# Sequence changes in a minibinder against a Streptomyces DsbA family protein

The target was a DsbA family protein from Streptomyces.

Target sequence: MNAPNPILDVWCELQCPDCRSALDDLRALRERYGDRVELRLRHFPLEKHKHSFAGAQAAEEAFAQGKGWPYVEAVLGRVEEFDRKGEAFLVEVAGELGLDAEEFDTALVDGRHILIVDADQAEGKVIGVTGTPTYEIGGELLHGGKSQEGLRERIEAIADRLLAEQA

Starting minibinder sequence: VEVTQVRRNPGAVFVVRVEDELFVIIVRPDGEVQVVDLESREVVTLRVEGLDPNMPDEELREVAAEAAEEALEEFRR

Predicted complex (target, then binder):
Amino acid sequence: MNAPNPILDVWCELQCPDCRSALDDLRALRERYGDRVELRLRHFPLEKHKHSFAGAQAAEEAFAQGKGWPYVEAVLGRVEEFDRKGEAFLVEVAGELGLDAEEFDTALVDGRHILIVDADQAEGKVIGVTGTPTYEIGGELLHGGKSQEGLRERIEAIADRLLAEQA
Amino acid sequence: VEVTQVRRNPGAVFVVRVEDELFVIIVRPDGEVQVVDLESREVVTLRVEGLDPNMPDEELREVAAEAAEEALEEFRR
């Protein structure tokens, strides 16, 4: 009776205005499900966004230091500053959240997170992710880039069904 | 051959280095294995007999290593 919790993957990158627009939904989903559904950030850096790959590495380091979602929300909420300041902004936000700034700065240049970012991007392309945000839950891929109307309700319906099937 | 596991769920994802080439090995929940060359972005789909995507991590690491080596031979043709 102890099936693994459902996983909600969100394919995202930190220079994406549409991912910024999704933050309220992501927060609501985390509050609604807590630990019953694992919300997982999947990296999908976009070539058109100069700092997208660095942002993905920064997010991974923030998760490693225990403040991943607050970090993602802070960077996306100030995406215009990120666009302008680049990687310096990523370290600035880490300091504002009380992360170990020296370790964080090192993590952006020593390559420790490159492989997970590359692997996420590669997997995303194979399974049909073409933009951000894109959600994956219960084997279903839900594209949110053009319109996110009704999307959270659809995600909740799938999550609730999966949880009911485990019960 | 160096194998790094990056994800685990029903199925798994690995990064494998063979010689100077890096590959992403995606073991799908349905047991299909896809290999992506990280430099060229070419994709090969492989069928592995007897594969259970929920088998122990050590066994999946061996599958990933073999898949990368097979894909390297295929890409060099």

All structures and effects on binding described here were predicted by computation, and none was measured.

## 1. L22Y

The binder change L22Y was predicted to be tolerated, ranking about level with the starting design. On strand 3, L22 only grazed target L115, whereas the larger tyrosine rested against it. Elsewhere, binder Q34 lost its contact with target V126, which may have offset the gain. The starting design remained the parent sequence, the best design so far and the basis for the next change.

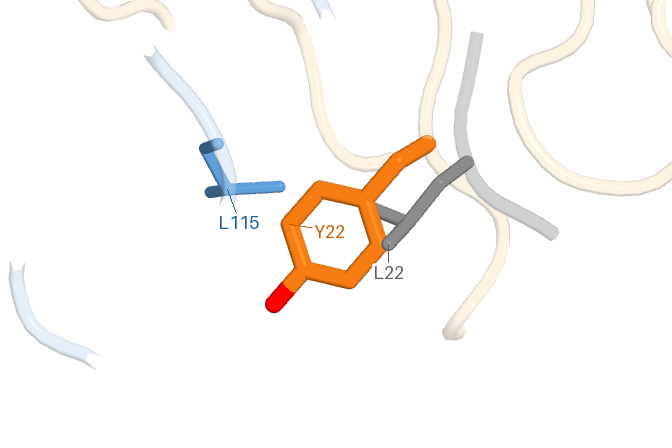
L22Y beside target L115, with the old side chain gray, the new one orange and the target blue. Dashes in these pictures mark polar contacts in a single prediction; the text follows the consensus of the predictions, so the two can differ.

## 2. R28Q

R28Q was predicted to impair binding. Binder R28, also on strand 3, made only marginal contact with target I127. With the shorter, neutral glutamine, the binder could not be placed reliably on the target, an effect that so light a contact did not explain.

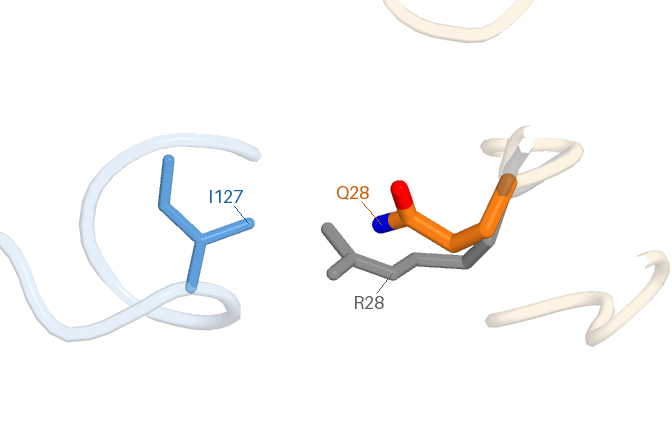
R28Q laid onto the parent's pose, near target I127.

## 3. R28V

The R28V mutant ranked worse than the parent sequence. Valine might seem a suitable neighbor for the nonpolar target I127, which arginine had just brushed, but the model yielded no dependable binding arrangement.

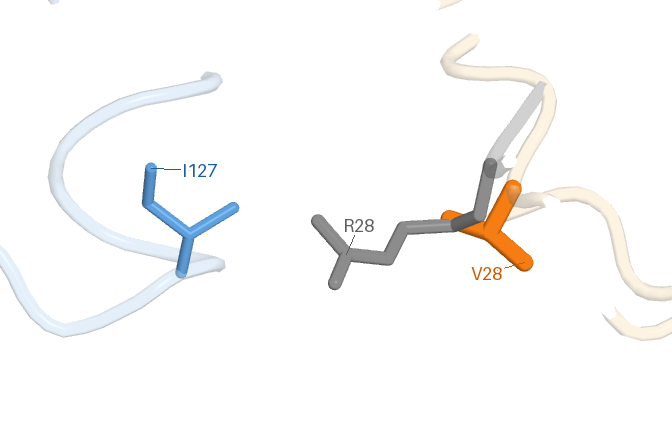
R28V superimposed on the parent's pose, with target I127.

## 4. R7K

With R7K, the binder was predicted to bind more weakly. On strand 1, R7 formed a salt bridge with target D120 and lay against target R42, despite the positive charges of target R40 and R42. Lysine kept the charge but left the binder's placement uncertain, suggesting that arginine's reach or flat guanidinium group also mattered.

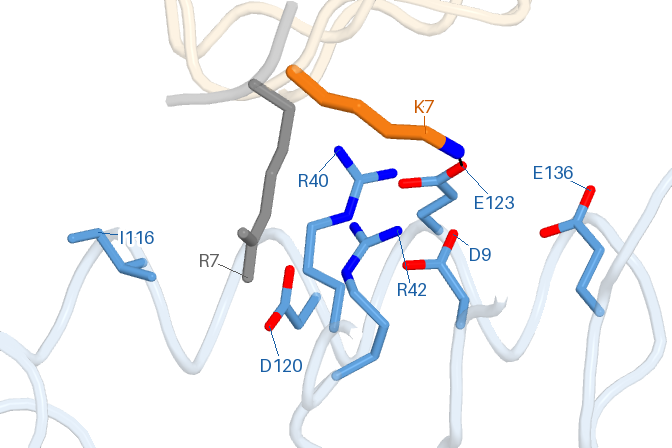
R7K among target residues including R40, R42 and D120.

## 5. R28I

R28I was predicted to be damaging. Isoleucine offered a sizeable hydrophobic side chain where arginine had skimmed target I127, yet no well-defined complex emerged. Hydrophobicity alone apparently could not replace the arginine.

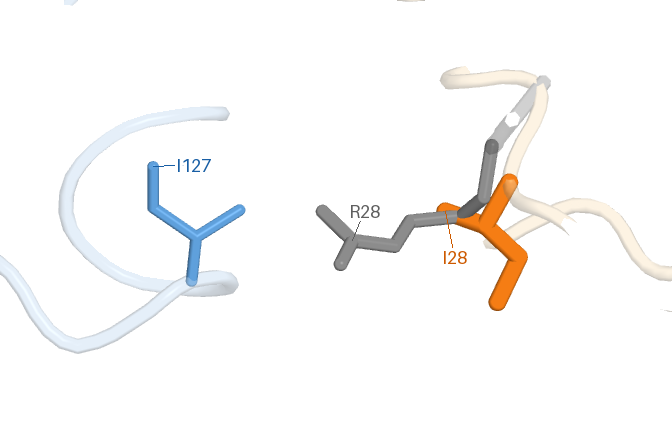
R28I overlaid on the parent's pose, next to target I127.

## 6. R28Y

The R28Y mutant was predicted to bind more weakly. An aromatic ring replaced the flexible, charged side chain near target I127, and the binding geometry became too uncertain to assign new contacts.

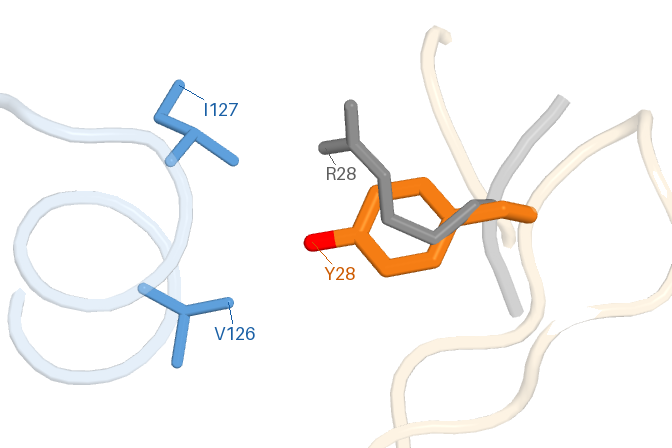
R28Y laid onto the parent's pose, with target V126 and I127.

## 7. R28A

R28A ranked worse. Trimming the side chain near target I127 to a methyl group also left the binder without a reliable position, so crowding was unlikely to explain all the results here. Every replacement had removed a positive charge, a possible common cause that the contacts could not confirm.

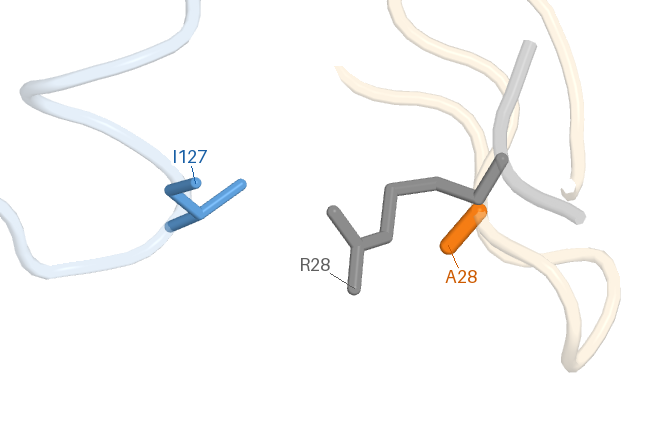
R28A beside target I127.

## 8. L22R

The change L22R was predicted to impair binding. It put a charge where leucine had lightly touched target L115, and the modelled complex became uncertain. Since tyrosine had been tolerated, this nonpolar surface seemed to accept bulk more readily than charge.

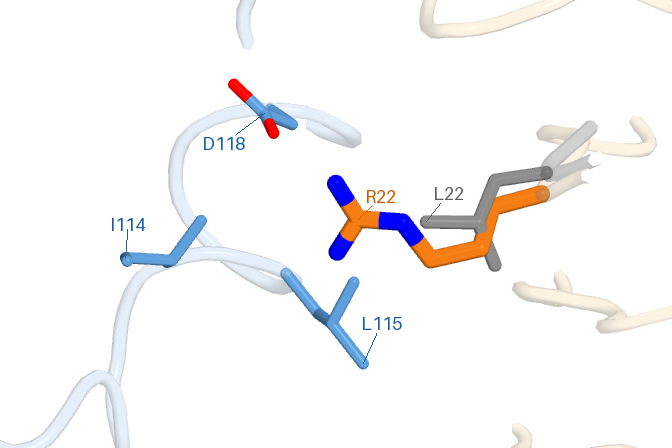
L22R with target I114, L115 and D118.

## 9. N9V

N9V was predicted to be severely damaging. Binder N9, in the loop after strand 1, made only glancing contacts with target I7 and R40, and the mutant could not be docked with confidence. Those contacts hardly explained so large an effect, although a nonpolar, beta-branched residue may have suited the loop poorly.

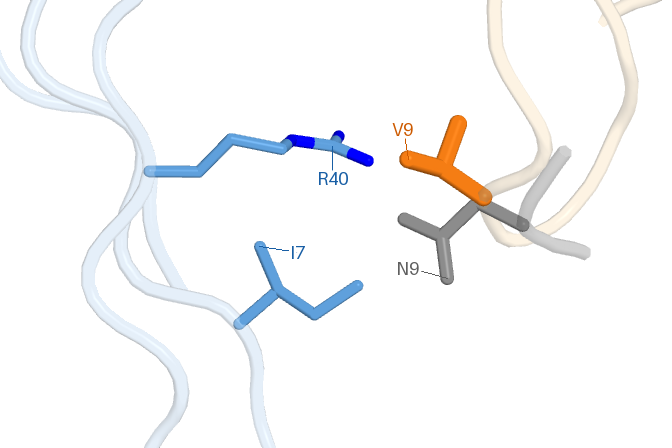
N9V superimposed on the parent's pose, near target I7 and R40.

## 10. G11R

G11R was predicted to improve binding greatly. In the same binder loop, G11 had made no consistent contact with the target. Arginine formed salt bridges with target E123 and E136 and packed against E123 and I127, while binder V13 also came to rest on E123.

These gains apparently outweighed both the new charge's proximity to target R42 and the loss of a hydrogen bond from binder R41 to target Q121. Binder R41 also no longer sat near the like charge of target K125. This mutant became the parent sequence.

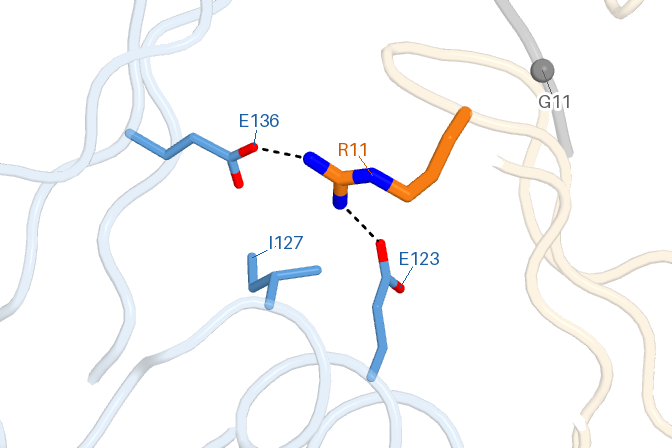
G11R with target E123, I127 and E136.

## 11. D52S

D52S was predicted to be advantageous. Neither aspartate nor serine at this binder loop position had a persistent partner on the target, although binder R7 gained packing against target I116. Removing the negative charge may have acted indirectly, but the contacts did not establish how. The parent sequence now carried G11R/D52S.

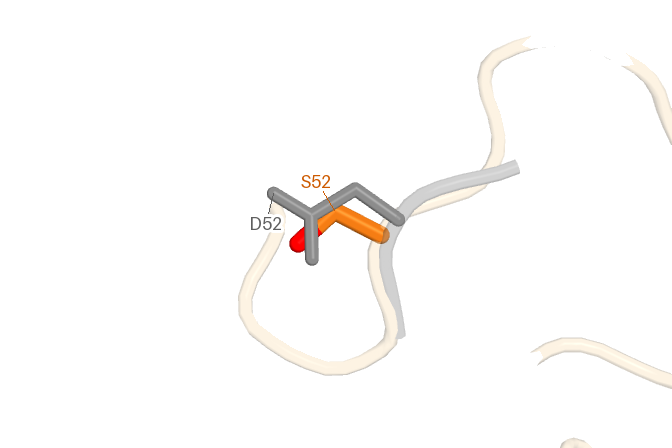
D52S, with no target residue close enough to be drawn.

## 12. V15I

The V15I mutant ranked about the same as the new parent sequence. On strand 2, V15 lay against target L115, and isoleucine, one carbon larger, reached target A119 as well. Binder R11 gained packing with target E123 and binder R41 hydrogen-bonded to target Q121, but binder R7 lost contact with target I116. The exchange brought no clear benefit, and valine was retained.

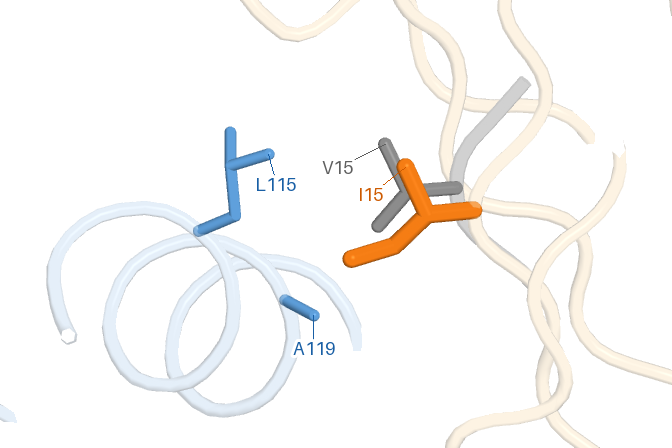
V15I next to target L115 and A119.

## 13. R7L

R7L was predicted to impair binding severely. Arginine had paired with target D120 and packed against target R42 and I116, whereas leucine rested only on target R40. Neighboring binder V6 also lost its contact with I116. Relief from the nearby positive charges appeared to be poor compensation for the missing salt bridge and packing.

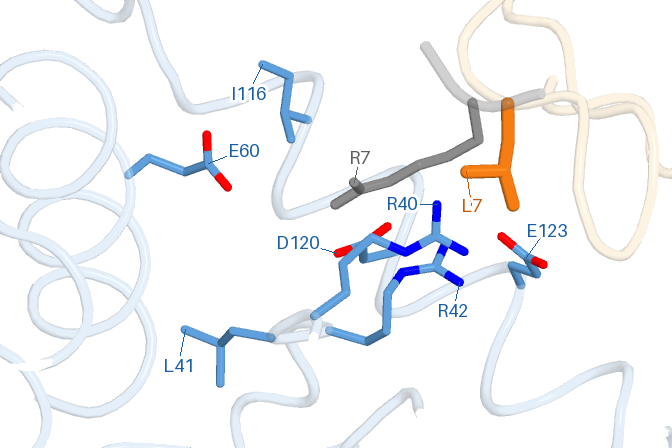
R7L among target residues including R40, R42, I116 and D120.

## 14. P10W

The P10W mutant ranked far worse. In the binder loop, P10 had only brushed target D9, R40 and E136, while tryptophan reached target G138, G139 and L162. Binder R41 gained a hydrogen bond to target Q121, but binder V6 and R7 both lost target I116, and binder N9 lost its backbone hydrogen bond to target R40. The large ring, or the loss of proline's rigidity, probably displaced the loop and adjoining strand.

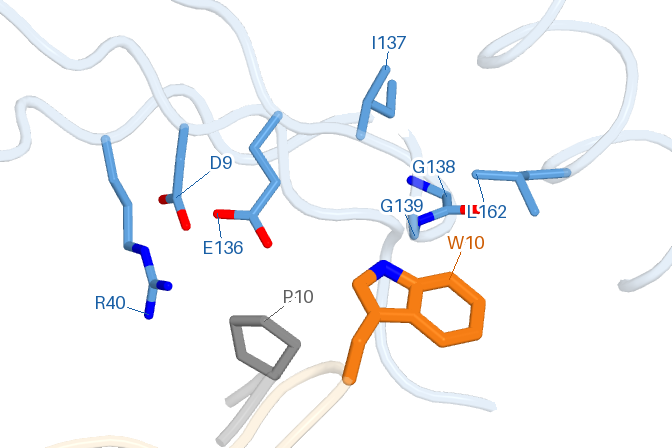
P10W with target residues including R40, G138, G139 and L162.

## 15. R41M

R41M was predicted to leave binding essentially unchanged. On strand 5, binder R41 formed a salt bridge with target D118 in the parent sequence. Methionine instead made nonpolar contact with target A122, and binder R7 lost its packing against target I116. Either kind of interaction seemed adequate here, and the change was not carried forward.

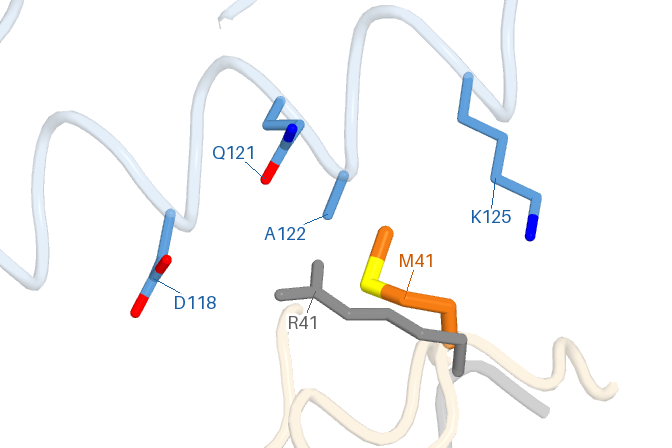
R41M with target D118, Q121, A122 and K125.

## 16. N9R

The change N9R was predicted to be tolerated. Arginine preserved asparagine's backbone hydrogen bond to target R40. It added packing against target P4 and I7, a hydrogen bond to the backbone of target N5 and a salt bridge with target E38, while binder R7 lost contact with target I116. The extra contacts brought no net advantage, perhaps because ordering a flexible side chain has a cost. The parent sequence was kept.

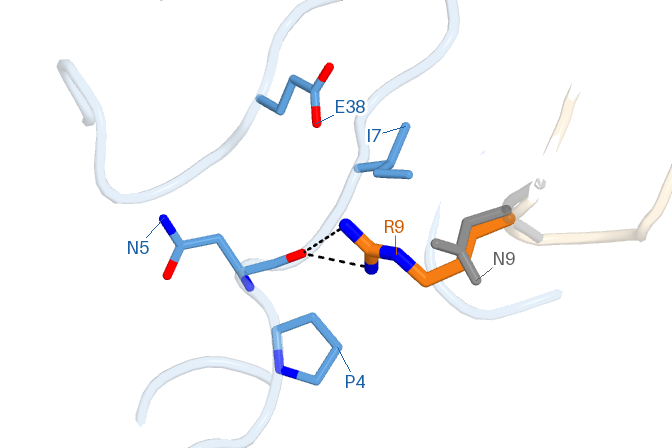
N9R near target P4, N5, I7 and E38.

## 17. R7N

With R7N, the binder was predicted to bind far more weakly. Asparagine hydrogen-bonded to target R40 but gave up arginine's salt bridge with target D120 and its packing against R42 and I116. Binder N9 gained contact with target I7, while binder V6 and V43 lost target I116 and V126, respectively. Together with the lysine and leucine mutants, this suggested that the site needed both arginine's charge and its shape.

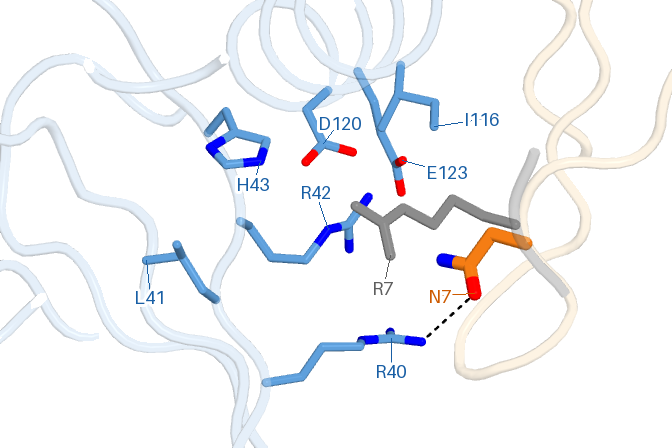
R7N among target residues including R40, R42, I116 and D120.

## 18. R11F

R11F was predicted to be highly damaging. Binder R11 had bridged target E123 and E136 while lying against target I127, and with phenylalanine no trustworthy binding arrangement emerged. An aromatic ring can supply packing but cannot form salt bridges, so arginine's benefit probably depended on pairing with the glutamates.

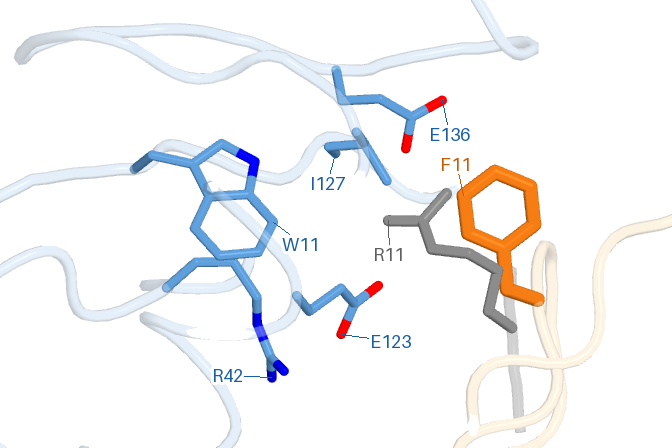
R11F with target W11, R42, E123, I127 and E136.

## The resulting design and the target's preferences

The best design carried G11R/D52S. It ranked far better than the starting design, and its interface was predicted with confidence.

Final sequence: VEVTQVRRNPRAVFVVRVEDELFVIIVRPDGEVQVVDLESREVVTLRVEGLSPNMPDEELREVAAEAAEEALEEFRR

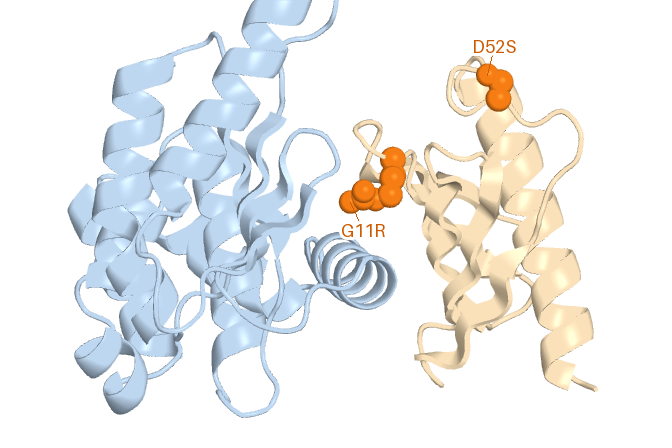
The final complex, with the target pale blue, the binder pale orange and the G11R/D52S side chains as orange spheres.

The predictions favored arginine at binder position 7, paired with target D120, and at position 11, paired with target E123 and E136. Nonpolar strand residues covered the target's helical surface: binder V6 met I116, V15 met L115, V24 met A119 and A122, V36 met A122, and I26 and V43 met V126. Of these, only V15 was varied. Arginine at binder position 28 and serine at 52 were also favored, for reasons the contacts left unclear.

The binder tolerated isoleucine at 15, tyrosine at 22, methionine at 41 and arginine at 9, without predicted gain. The predictions argued against replacing binder R7, R11 or R28, placing arginine at 22 beside target L115, or putting valine at 9 or tryptophan at 10 in the loop that presented R11.